Fitting a nanobody to a hydrophobic patch on a winged helix-turn-helix regulator

A surface rich in leucine and methionine offers few hydrogen bonds to hold a partner in register, so a binder has to match its shape while accommodating the polar groups around it. That was the problem at this mostly helical site on a winged helix-turn-helix transcriptional regulator from a Nitrospirota bacterium. The binder was a nanobody (VHH). All structures here were predicted, and every binding outcome was computed from them rather than measured.

Target sequence: MKLFSDTTRLRVMMVLARKELCVCQIMGVLGISQPLVSRNLAMLNDAGLIDERKEGKLVFYSLNKGLPEAQKKTIELLQEMTEDDKTFSDDLKSLRECEEFQQKAGKCDMNTFKEFMSMKSKKIPVACKMEV

Starting nanobody: QVKLEESGGGLVQAGGSLRLSCAASERLSDNDVVAWFRQAPGAEREFVAVILWGSGYTYYADSVKGRFTISRDNAKVTVYLQMNNLKREDTAVYFCAVGSDIFAALDPNGYKYWGQGTQVTVSS

Modelled complex:
């Protein structure tokens, strides 16, 4: 059963509920284009669900630490709802692989992300444009 | 504008059953959420059950799990709440609501369209 007709916003939210990520990391973990990631981040930000933090030229996104209890419970509901879904479970596996790859590489930079994306044997999106 | 028409409320003895209906005036999108809330006299509106229109996934408040069932008929654009083994504490005005923000599915403030409400009264 398909959980949603367009699941990208939920997929972005479910990985951000686990870890602070930049656009390139989200692109690599989900295997989707930068425009899609950016659009969904804007929607989540407009909804007050995520925070951004600038570090040099990179912007990092994370779950809003000040969510009202009703929204925190909704995020928990969504985590439970998606835990048996293959797409979402694959996303979380991809997130763990990305973390392990970056720790072993000893760096968190654009070349490391390009290597990770190449390893996934998927059509590689344009490299993250936020590195300059 | 989505208009919601609720029906099926009434007076019932404890242990009895009722089925509420909520008909929408327009087709809903796969990303819409439809929920039932209820409000007892002097209380705040509380969540009862939700169904995700596209997937049919459901979620229930703990107080109604196992007794209430939310379902949909896509062709009639209608959501149902089957209420079994009704208790006195289920007495309330029941509201149907439609929203498009899955991340606020349990929060009344996340719903844009509301029905007028239908009274459910459970006598002992």
């Amino acid at each position: 059963m398909k959980l949603f007709s367009d699941t990208t916003r939920l997929r972005v939210m479910m990985v951000l509920a686990r870890k602070e990520l930049c656009v390139c990391q989200i692109m690599g973990v989900l295997g989707i284009s930068q425009p899609l990631v950016s659009r969904n981040l804007a929607m989540l930000n407009d909804a007050g669900l995520i925070d951004e933090r600038k570090e040099g030229k990179l912007v990092f996104y994370s779950l809003n630490k000040g969510l009202p209890e009703a929204q925190k419970k909704t995020i928990e509901l969504l985590q439970e709802m998606t835990e048996d879904d293959k797409t979402f479970s694959d996303d979380l596996k991809s997130l763990r692989e990305c973390e392990e790859f970056q720790q072993k590489a000893g760096k968190c930079d654009m070349n490391t992300f390009k290597e990770f994306m190449s390893m996934k044997s998927k059509k590689i999106p344009v490299a993250c444009k936020m590195e300059v | 504008q989505v208009k919601l028409e609720e029906s099926g409320g009434g007076l019932v003895q404890a242990g009895g059953s009722l089925r509420l209906s909520c008909a929408a005036s327009e087709r809903l999108s796969d990303n819409d959420v439809v929920a039932w809330f209820r409000q007892a006299p002097g209380a705040e509106r509380e969540f009862v059950a939700v169904i995700l229109w596209g997937s049919g996934y459901t979620y229930y408040a703990d107080s109604v799990k196992g007794r209430f069932t939310i379902s949909r008929d896509n062709a009639k654009v209608t959501v149902y709440l089957q209420m079994n083994n009704l208790k006195r504490e289920d007495t309330a005005v029941y509201f149907c609501a439609v929203g498009s923000d899955i991340f606020a599915a349990l929060d009344p403030n996340g719903y844009k369209y509301w029905g007028q409400g239908t009274q459910v009264t459970v006598s002992s």

Residues are numbered sequentially along each chain, not by an antibody convention. In the starting model, Phe103 in the nanobody's CDR3 loop sat in a pocket formed by target Arg9, Leu10, Met13, Leu44, Leu49 and Leu78. In the same loop, Ile102 lay against target Phe4 and Leu78, and Leu106 against target Lys73 and Thr74. From CDR2, Leu52, Ser55, Tyr57 and Tyr59 together covered target Leu3, Phe4, Leu77 and Met81. All changes were in the nanobody, and each mutant was made from and compared with the best design so far, called the template.

The first mutant combined Asn31Leu, Tyr57Arg and Ser100Tyr, and predicted affinity fell. In the template, Tyr57 rested on target Leu77 and Met81, Asn31 in CDR1 grazed the target's Phe4 to Asp6 loop, and Ser100 in CDR3 had no stable contact. The mutant could not be placed reliably, so its contacts were unknown. Bringing a charge to a nonpolar patch at position 57 was one plausible cost.

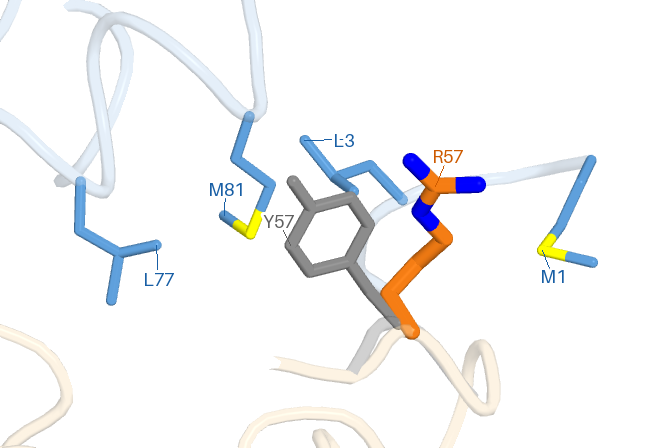
Tyr57Arg near target Leu3, Leu77 and Met81, with the mutant laid onto the template's pose, the old side chain gray, the new one orange and target residues blue. The close-ups each come from a single predicted structure, whose polar contacts are dashed; only those that persist from model to model count as bonds in the text.

With Tyr59Thr, Ser100Gln and Phe103Trp, the modelled interaction got weaker. No dependable binding position emerged. Tryptophan may have been too bulky for the pocket that held Phe103, and threonine too short to reach target Leu77 as Tyr59 had. The starting design remained the template.

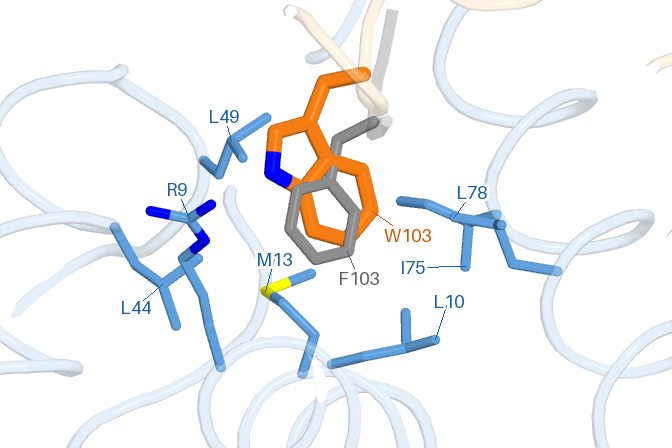
Phe103Trp among target Arg9, Leu10, Met13, Leu44, Leu49 and Leu78.

The mutant carrying Ser100Thr, Ala105Met and Asp107Leu was expected to be a much stronger binder. In CDR3, Ala105 had only brushed target Thr74, whereas methionine lay against both Thr74 and Leu77. Asp107 had hardly reached target Ala70, whereas leucine settled onto Ala70 and Gln71. Thr100, like the serine before it, made no lasting contact, and elsewhere the nanobody's Asn31 gained a hydrogen bond to target Ser5. The likely benefit was fuller nonpolar coverage of the target helix, along with removal of a carboxylate that is costly to take out of water, though no single change could be credited. All three were carried forward in the new template.

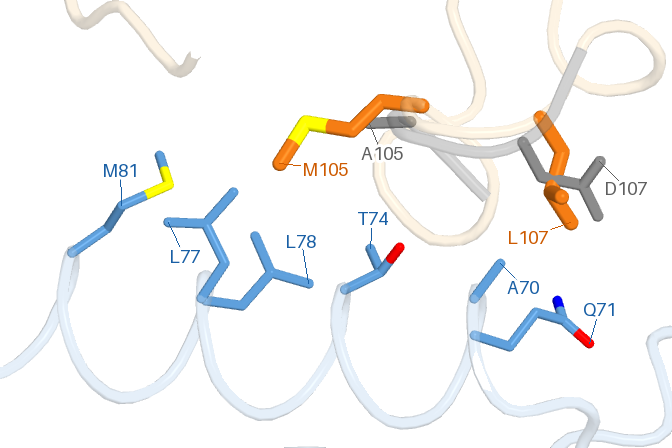
Ala105Met and Asp107Leu beside target Ala70, Gln71, Thr74 and Leu77.

Next came Asp30Leu, Asp32Asn and Val33Ile, all in CDR1, and predicted affinity rose. None of the old residues had held a steady contact, and of the new ones only Leu30 lightly touched the target, at Ser5. The contacts therefore did not explain the gain. Removing two negative charges from a loop near target Asp6 might have helped, as might a change in the loop's shape. This mutant became the template, keeping the earlier CDR3 changes.

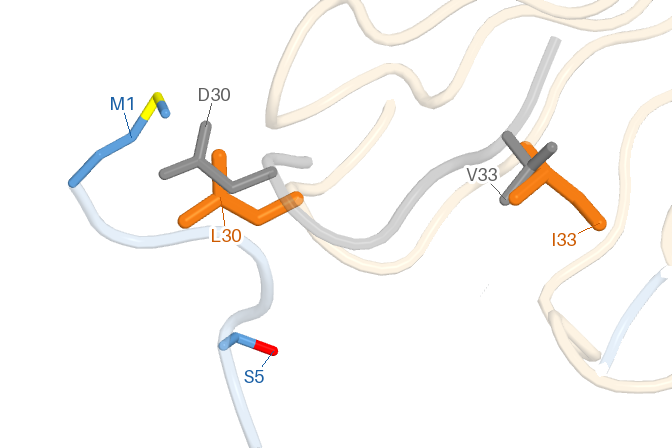
Asp30Leu and Val33Ile with target Met1 and Ser5.

Asn31Asp, Tyr57Glu and Ile102Gly together made the modelled interaction far weaker. In the template, Asn31 hydrogen-bonded to target Ser5, Tyr57 covered target Met81, and Ile102 fitted against target Phe4, Leu10 and Leu78. The mutant's placement was uncertain, but glycine would be expected to leave a hydrophobic gap and loosen CDR3, while the new carboxylates would lie near the target's acidic Asp6 and nonpolar Met81.

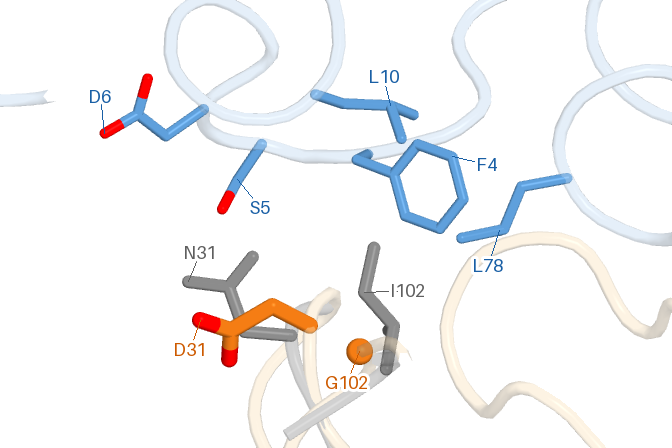
Ile102Gly and Asn31Asp laid onto the template's pose, near target Phe4, Ser5, Asp6, Leu10 and Leu78.

After Leu30Ala, Tyr57Leu and Tyr59Asp, predicted affinity fell steeply. Leu30 had only grazed target Ser5, but Tyr57 had leaned on target Met81 and Tyr59 on target Lys73 and Leu77. There was no trustworthy model of the new complex. Losing both broad rings probably cost more packing than any attraction between aspartate and the target's lysine could repay.

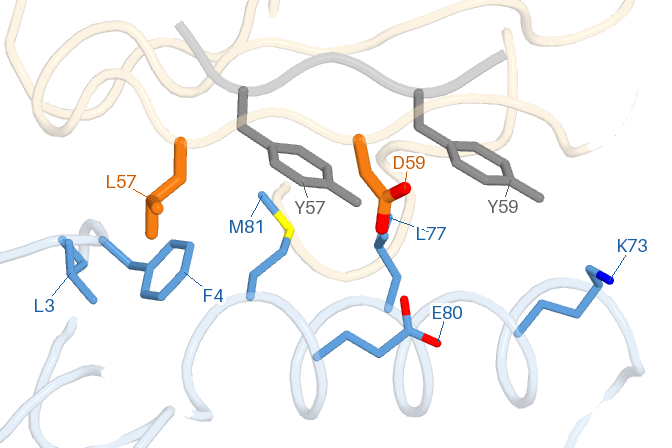
Tyr57Leu and Tyr59Asp near target Lys73, Leu77, Glu80 and Met81.

A mutant with Asn31Trp, Ile102Phe and Phe103Leu was expected to be a far weaker binder. In the template, Phe103 filled its pocket and its backbone hydrogen-bonded to target Gln71, with Ile102 packed alongside. The mutant found no convincing position. Moving the ring one residue along kept the pair hydrophobic, which suggested that shape mattered too, although replacing Asn31, the partner of target Ser5, could also have contributed.

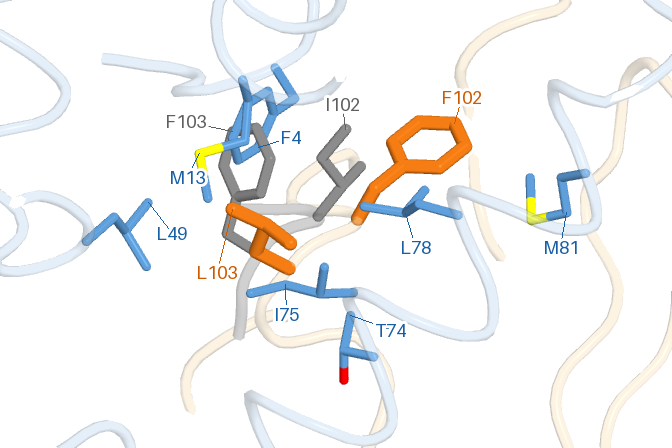
Phe103Leu and Ile102Phe among target Phe4, Met13, Leu49, Ile75 and Leu78.

Asn31Asp, Ser55His and Met105Phe lowered predicted affinity. Several contacts looked favorable: Phe105 kept methionine's partners and added target Leu78 and Met81, and His55 met target Thr7 where serine had skimmed Leu3. The nanobody's Tyr57 gained packing with target Thr82 and a hydrogen bond to Asp85, and its Tyr59 left target Lys73 and picked up Met81. However, Asp31 exchanged the hydrogen bond to target Ser5 for a place near the like-charged Asp6, and the Phe103 backbone lost its bond to target Gln71. Those polar penalties may have outweighed the extra packing, and the template was kept.

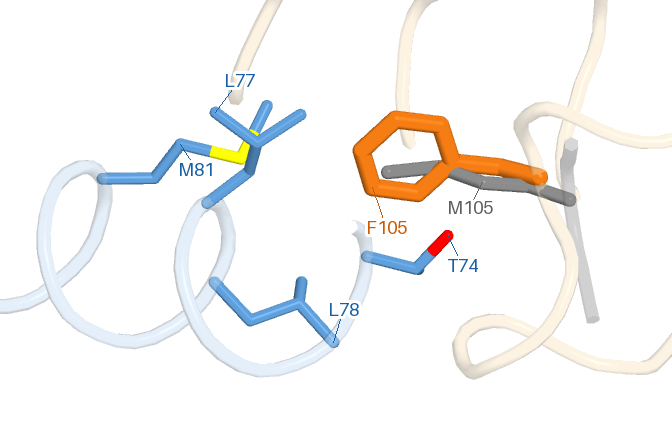
Met105Phe beside target Thr74, Leu77, Leu78 and Met81.

When Ser55Gly, Tyr57Arg and Leu106Phe were combined, the modelled interaction got much weaker. The original residues had met target Leu3 (faintly), Met81 and Lys73, respectively, and the new contacts could not be established. Arginine again seemed a poor partner for the target's methionine, and a rigid ring at 106 may not have fitted where leucine lay along the helix.

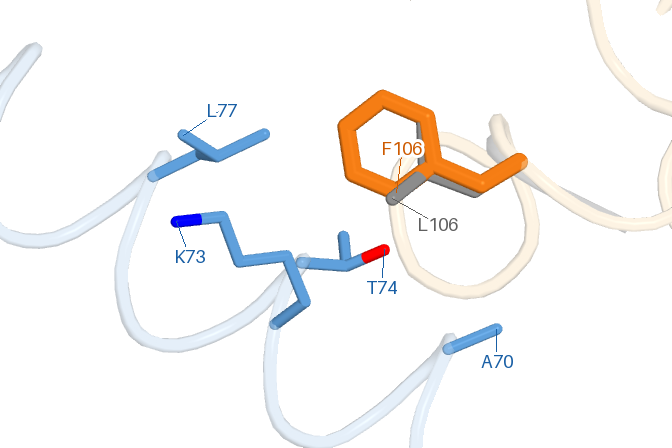
Leu106Phe laid onto the template's pose, with target Ala70, Lys73, Thr74 and Leu77.

Asn31Ser, Tyr59Phe and Ala104Gly gave a mutant expected to be a weaker binder. Ser31 merely brushed target Ser5, without asparagine's hydrogen bond. Phe59 retained target Leu77 but not Lys73, and Gly104 gave up alanine's light touch on target Gln71. Although the nanobody's Phe103 gained contact with target Ile75, the small losses around it apparently added up.

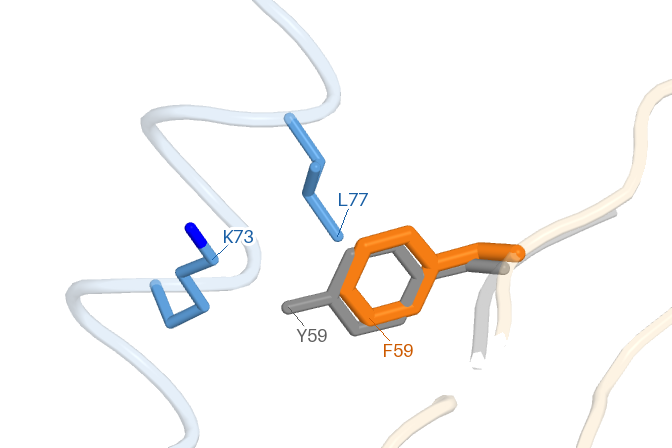
Tyr59Phe beside target Lys73 and Leu77.

With Leu30Val, Leu52Val and Tyr57Met, predicted affinity fell sharply. Val52 only skimmed target Phe4 and Met81, where leucine had sat firmly on Met81. Met57 kept tyrosine's contact with that same methionine, and Val30 grazed target Leu3 and Phe4 as well as Ser5. The nanobody's Met105 gained target Leu78, but the backbone bond from Phe103 to target Gln71 disappeared. Looser CDR2 packing and the missing bond were plausible causes, though they accounted only partly for so large a drop.

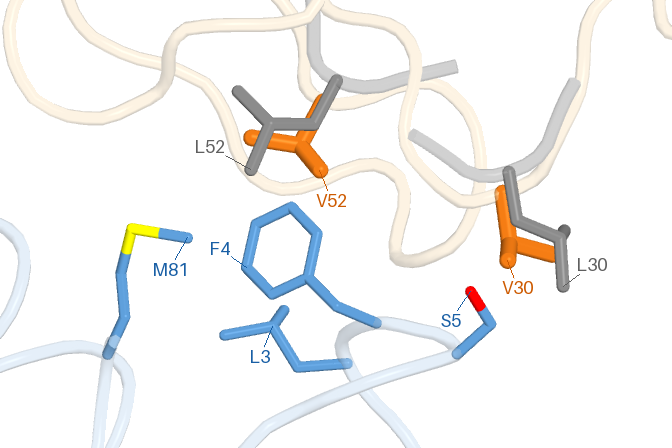
Leu30Val and Leu52Val near target Leu3, Phe4, Ser5 and Met81.

Asn31Tyr, Leu106Tyr and Leu107Ile greatly weakened the modelled interaction. They replaced the hydrogen-bond partner of target Ser5 and the leucines lying on target Lys73, Ala70 and Gln71, and no reliable complex was predicted. The larger rings may have crowded the interface, and isoleucine, which branches closer to the backbone, may not have reproduced leucine's fit.

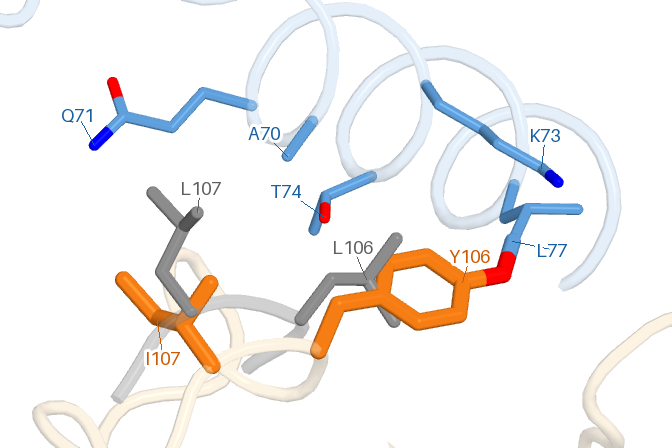
Leu106Tyr and Leu107Ile beside target Ala70, Gln71, Lys73 and Thr74.

The combination of Phe103Trp, Met105Ser and Leu106Trp was expected to be a much weaker binder. Its position on the target was unresolved, leaving only the old contacts as a guide. Serine probably could not span target Thr74 and Leu77 as methionine had, while the tryptophans demanded extra room in the pocket and beside target Lys73.

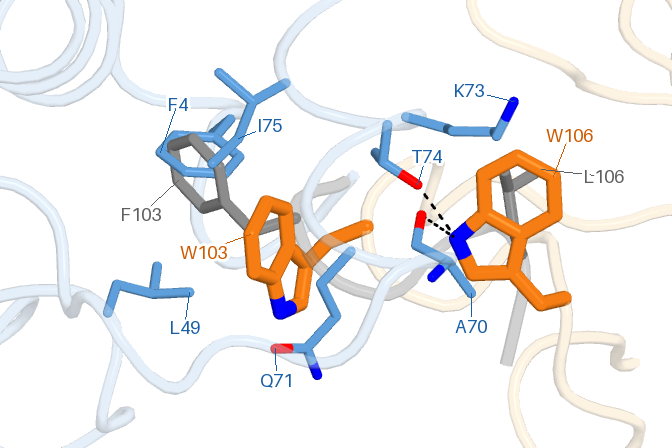
Phe103Trp and Leu106Trp with target Phe4, Leu49, Ala70, Gln71, Lys73 and Ile75.

For Asn31Leu, Ser55Tyr and Ile102His, predicted affinity fell a long way. Again the new contacts were uncertain. Histidine would bring polar nitrogens to where isoleucine had met target Phe4, Leu10 and Leu78, a likely mismatch. Leucine's side chain could not hydrogen-bond to target Ser5, and tyrosine added bulk where serine had just reached target Leu3.

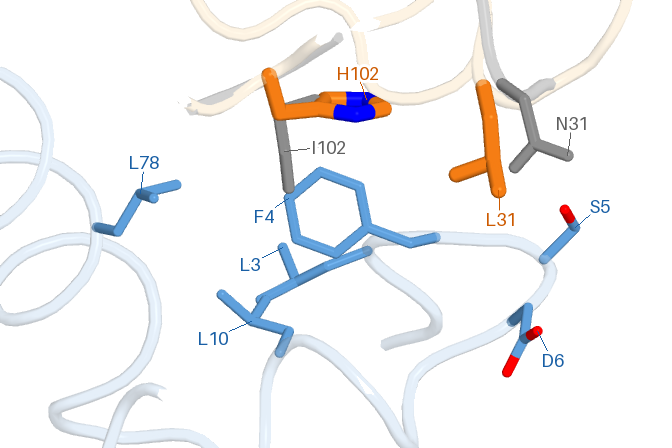
Asn31Leu and Ile102His laid onto the template's pose, near target Phe4, Ser5, Leu10 and Leu78.

With Asn31Leu, Leu52Gln and Phe103Tyr, the modelled interaction got weaker. Leu31 traded its predecessor's hydrogen bond for packing against target Leu3, Phe4 and Ser5, and Gln52 left target Met81 to bond with the backbone of Leu3. Tyr103 stayed in the pocket, kept the bond to target Gln71 and added one to the backbone of Leu10, but lost Arg9 and Leu44. The nanobody's Met105 and Leu106 gained target Leu78 and Leu77, respectively. The new hydrogen bonds may not have repaid the cost of burying polar groups, and the template stood.

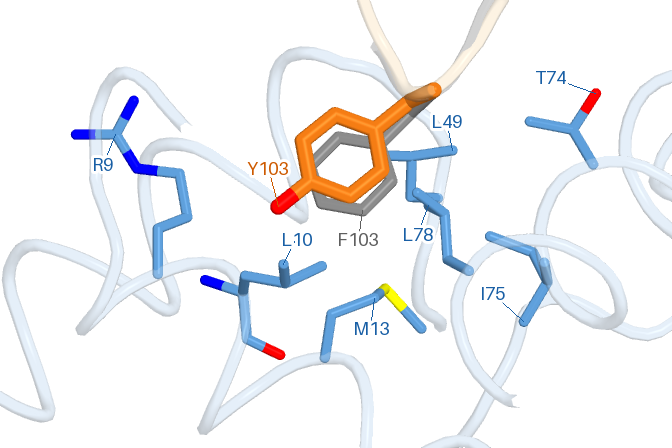
Phe103Tyr among target Arg9, Leu10, Met13, Leu49 and Leu78.

The best design overall was the fourth mutant, carrying Asp30Leu, Asp32Asn, Val33Ile, Ser100Thr, Ala105Met and Asp107Leu. It was expected to be a far stronger binder than the starting nanobody, and its interface was modelled with confidence.

Final nanobody: QVKLEESGGGLVQAGGSLRLSCAASERLSLNNIVAWFRQAPGAEREFVAVILWGSGYTYYADSVKGRFTISRDNAKVTVYLQMNNLKREDTAVYFCAVGTDIFAMLLPNGYKYWGQGTQVTVSS

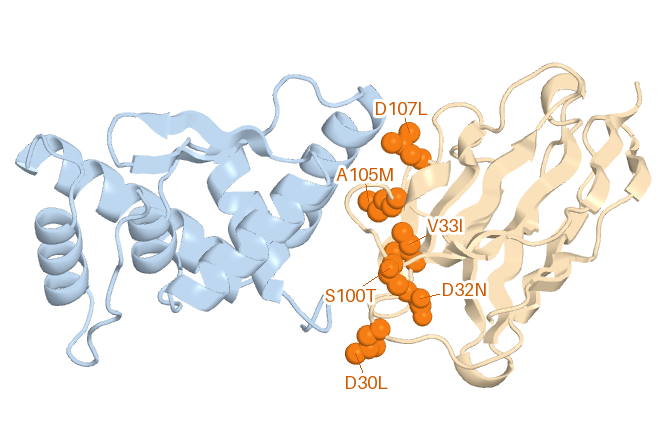
The whole final complex, with the target pale blue, the nanobody pale orange and the side chains that differ from the start as orange spheres.

The predictions favored a hydrophobic CDR3 of closely matched shape: phenylalanine at 103 in the pocket around target Leu10, Met13 and Leu49, isoleucine at 102 against target Phe4 and Leu78, and methionine at 105 with leucines at 106 and 107 along the target helix from Ala70 to Leu77. In CDR2 they favored Leu52 and Tyr57 over target Met81, and Tyr59 across target Lys73 and Leu77. In CDR1 they favored fewer acidic residues and an asparagine at 31 to hydrogen-bond with target Ser5.

Because changes always came in groups, these preferences were inferences. On that footing, the things to avoid were charges at nanobody positions 31, 57 and 59, aromatic rings at 106, smaller or more polar residues at 52, 102 and 105, and a larger or more polar ring at 103. Extra contacts alone did not ensure higher predicted affinity, and the favored design extended its nonpolar coverage while leaving the pocket residues in place.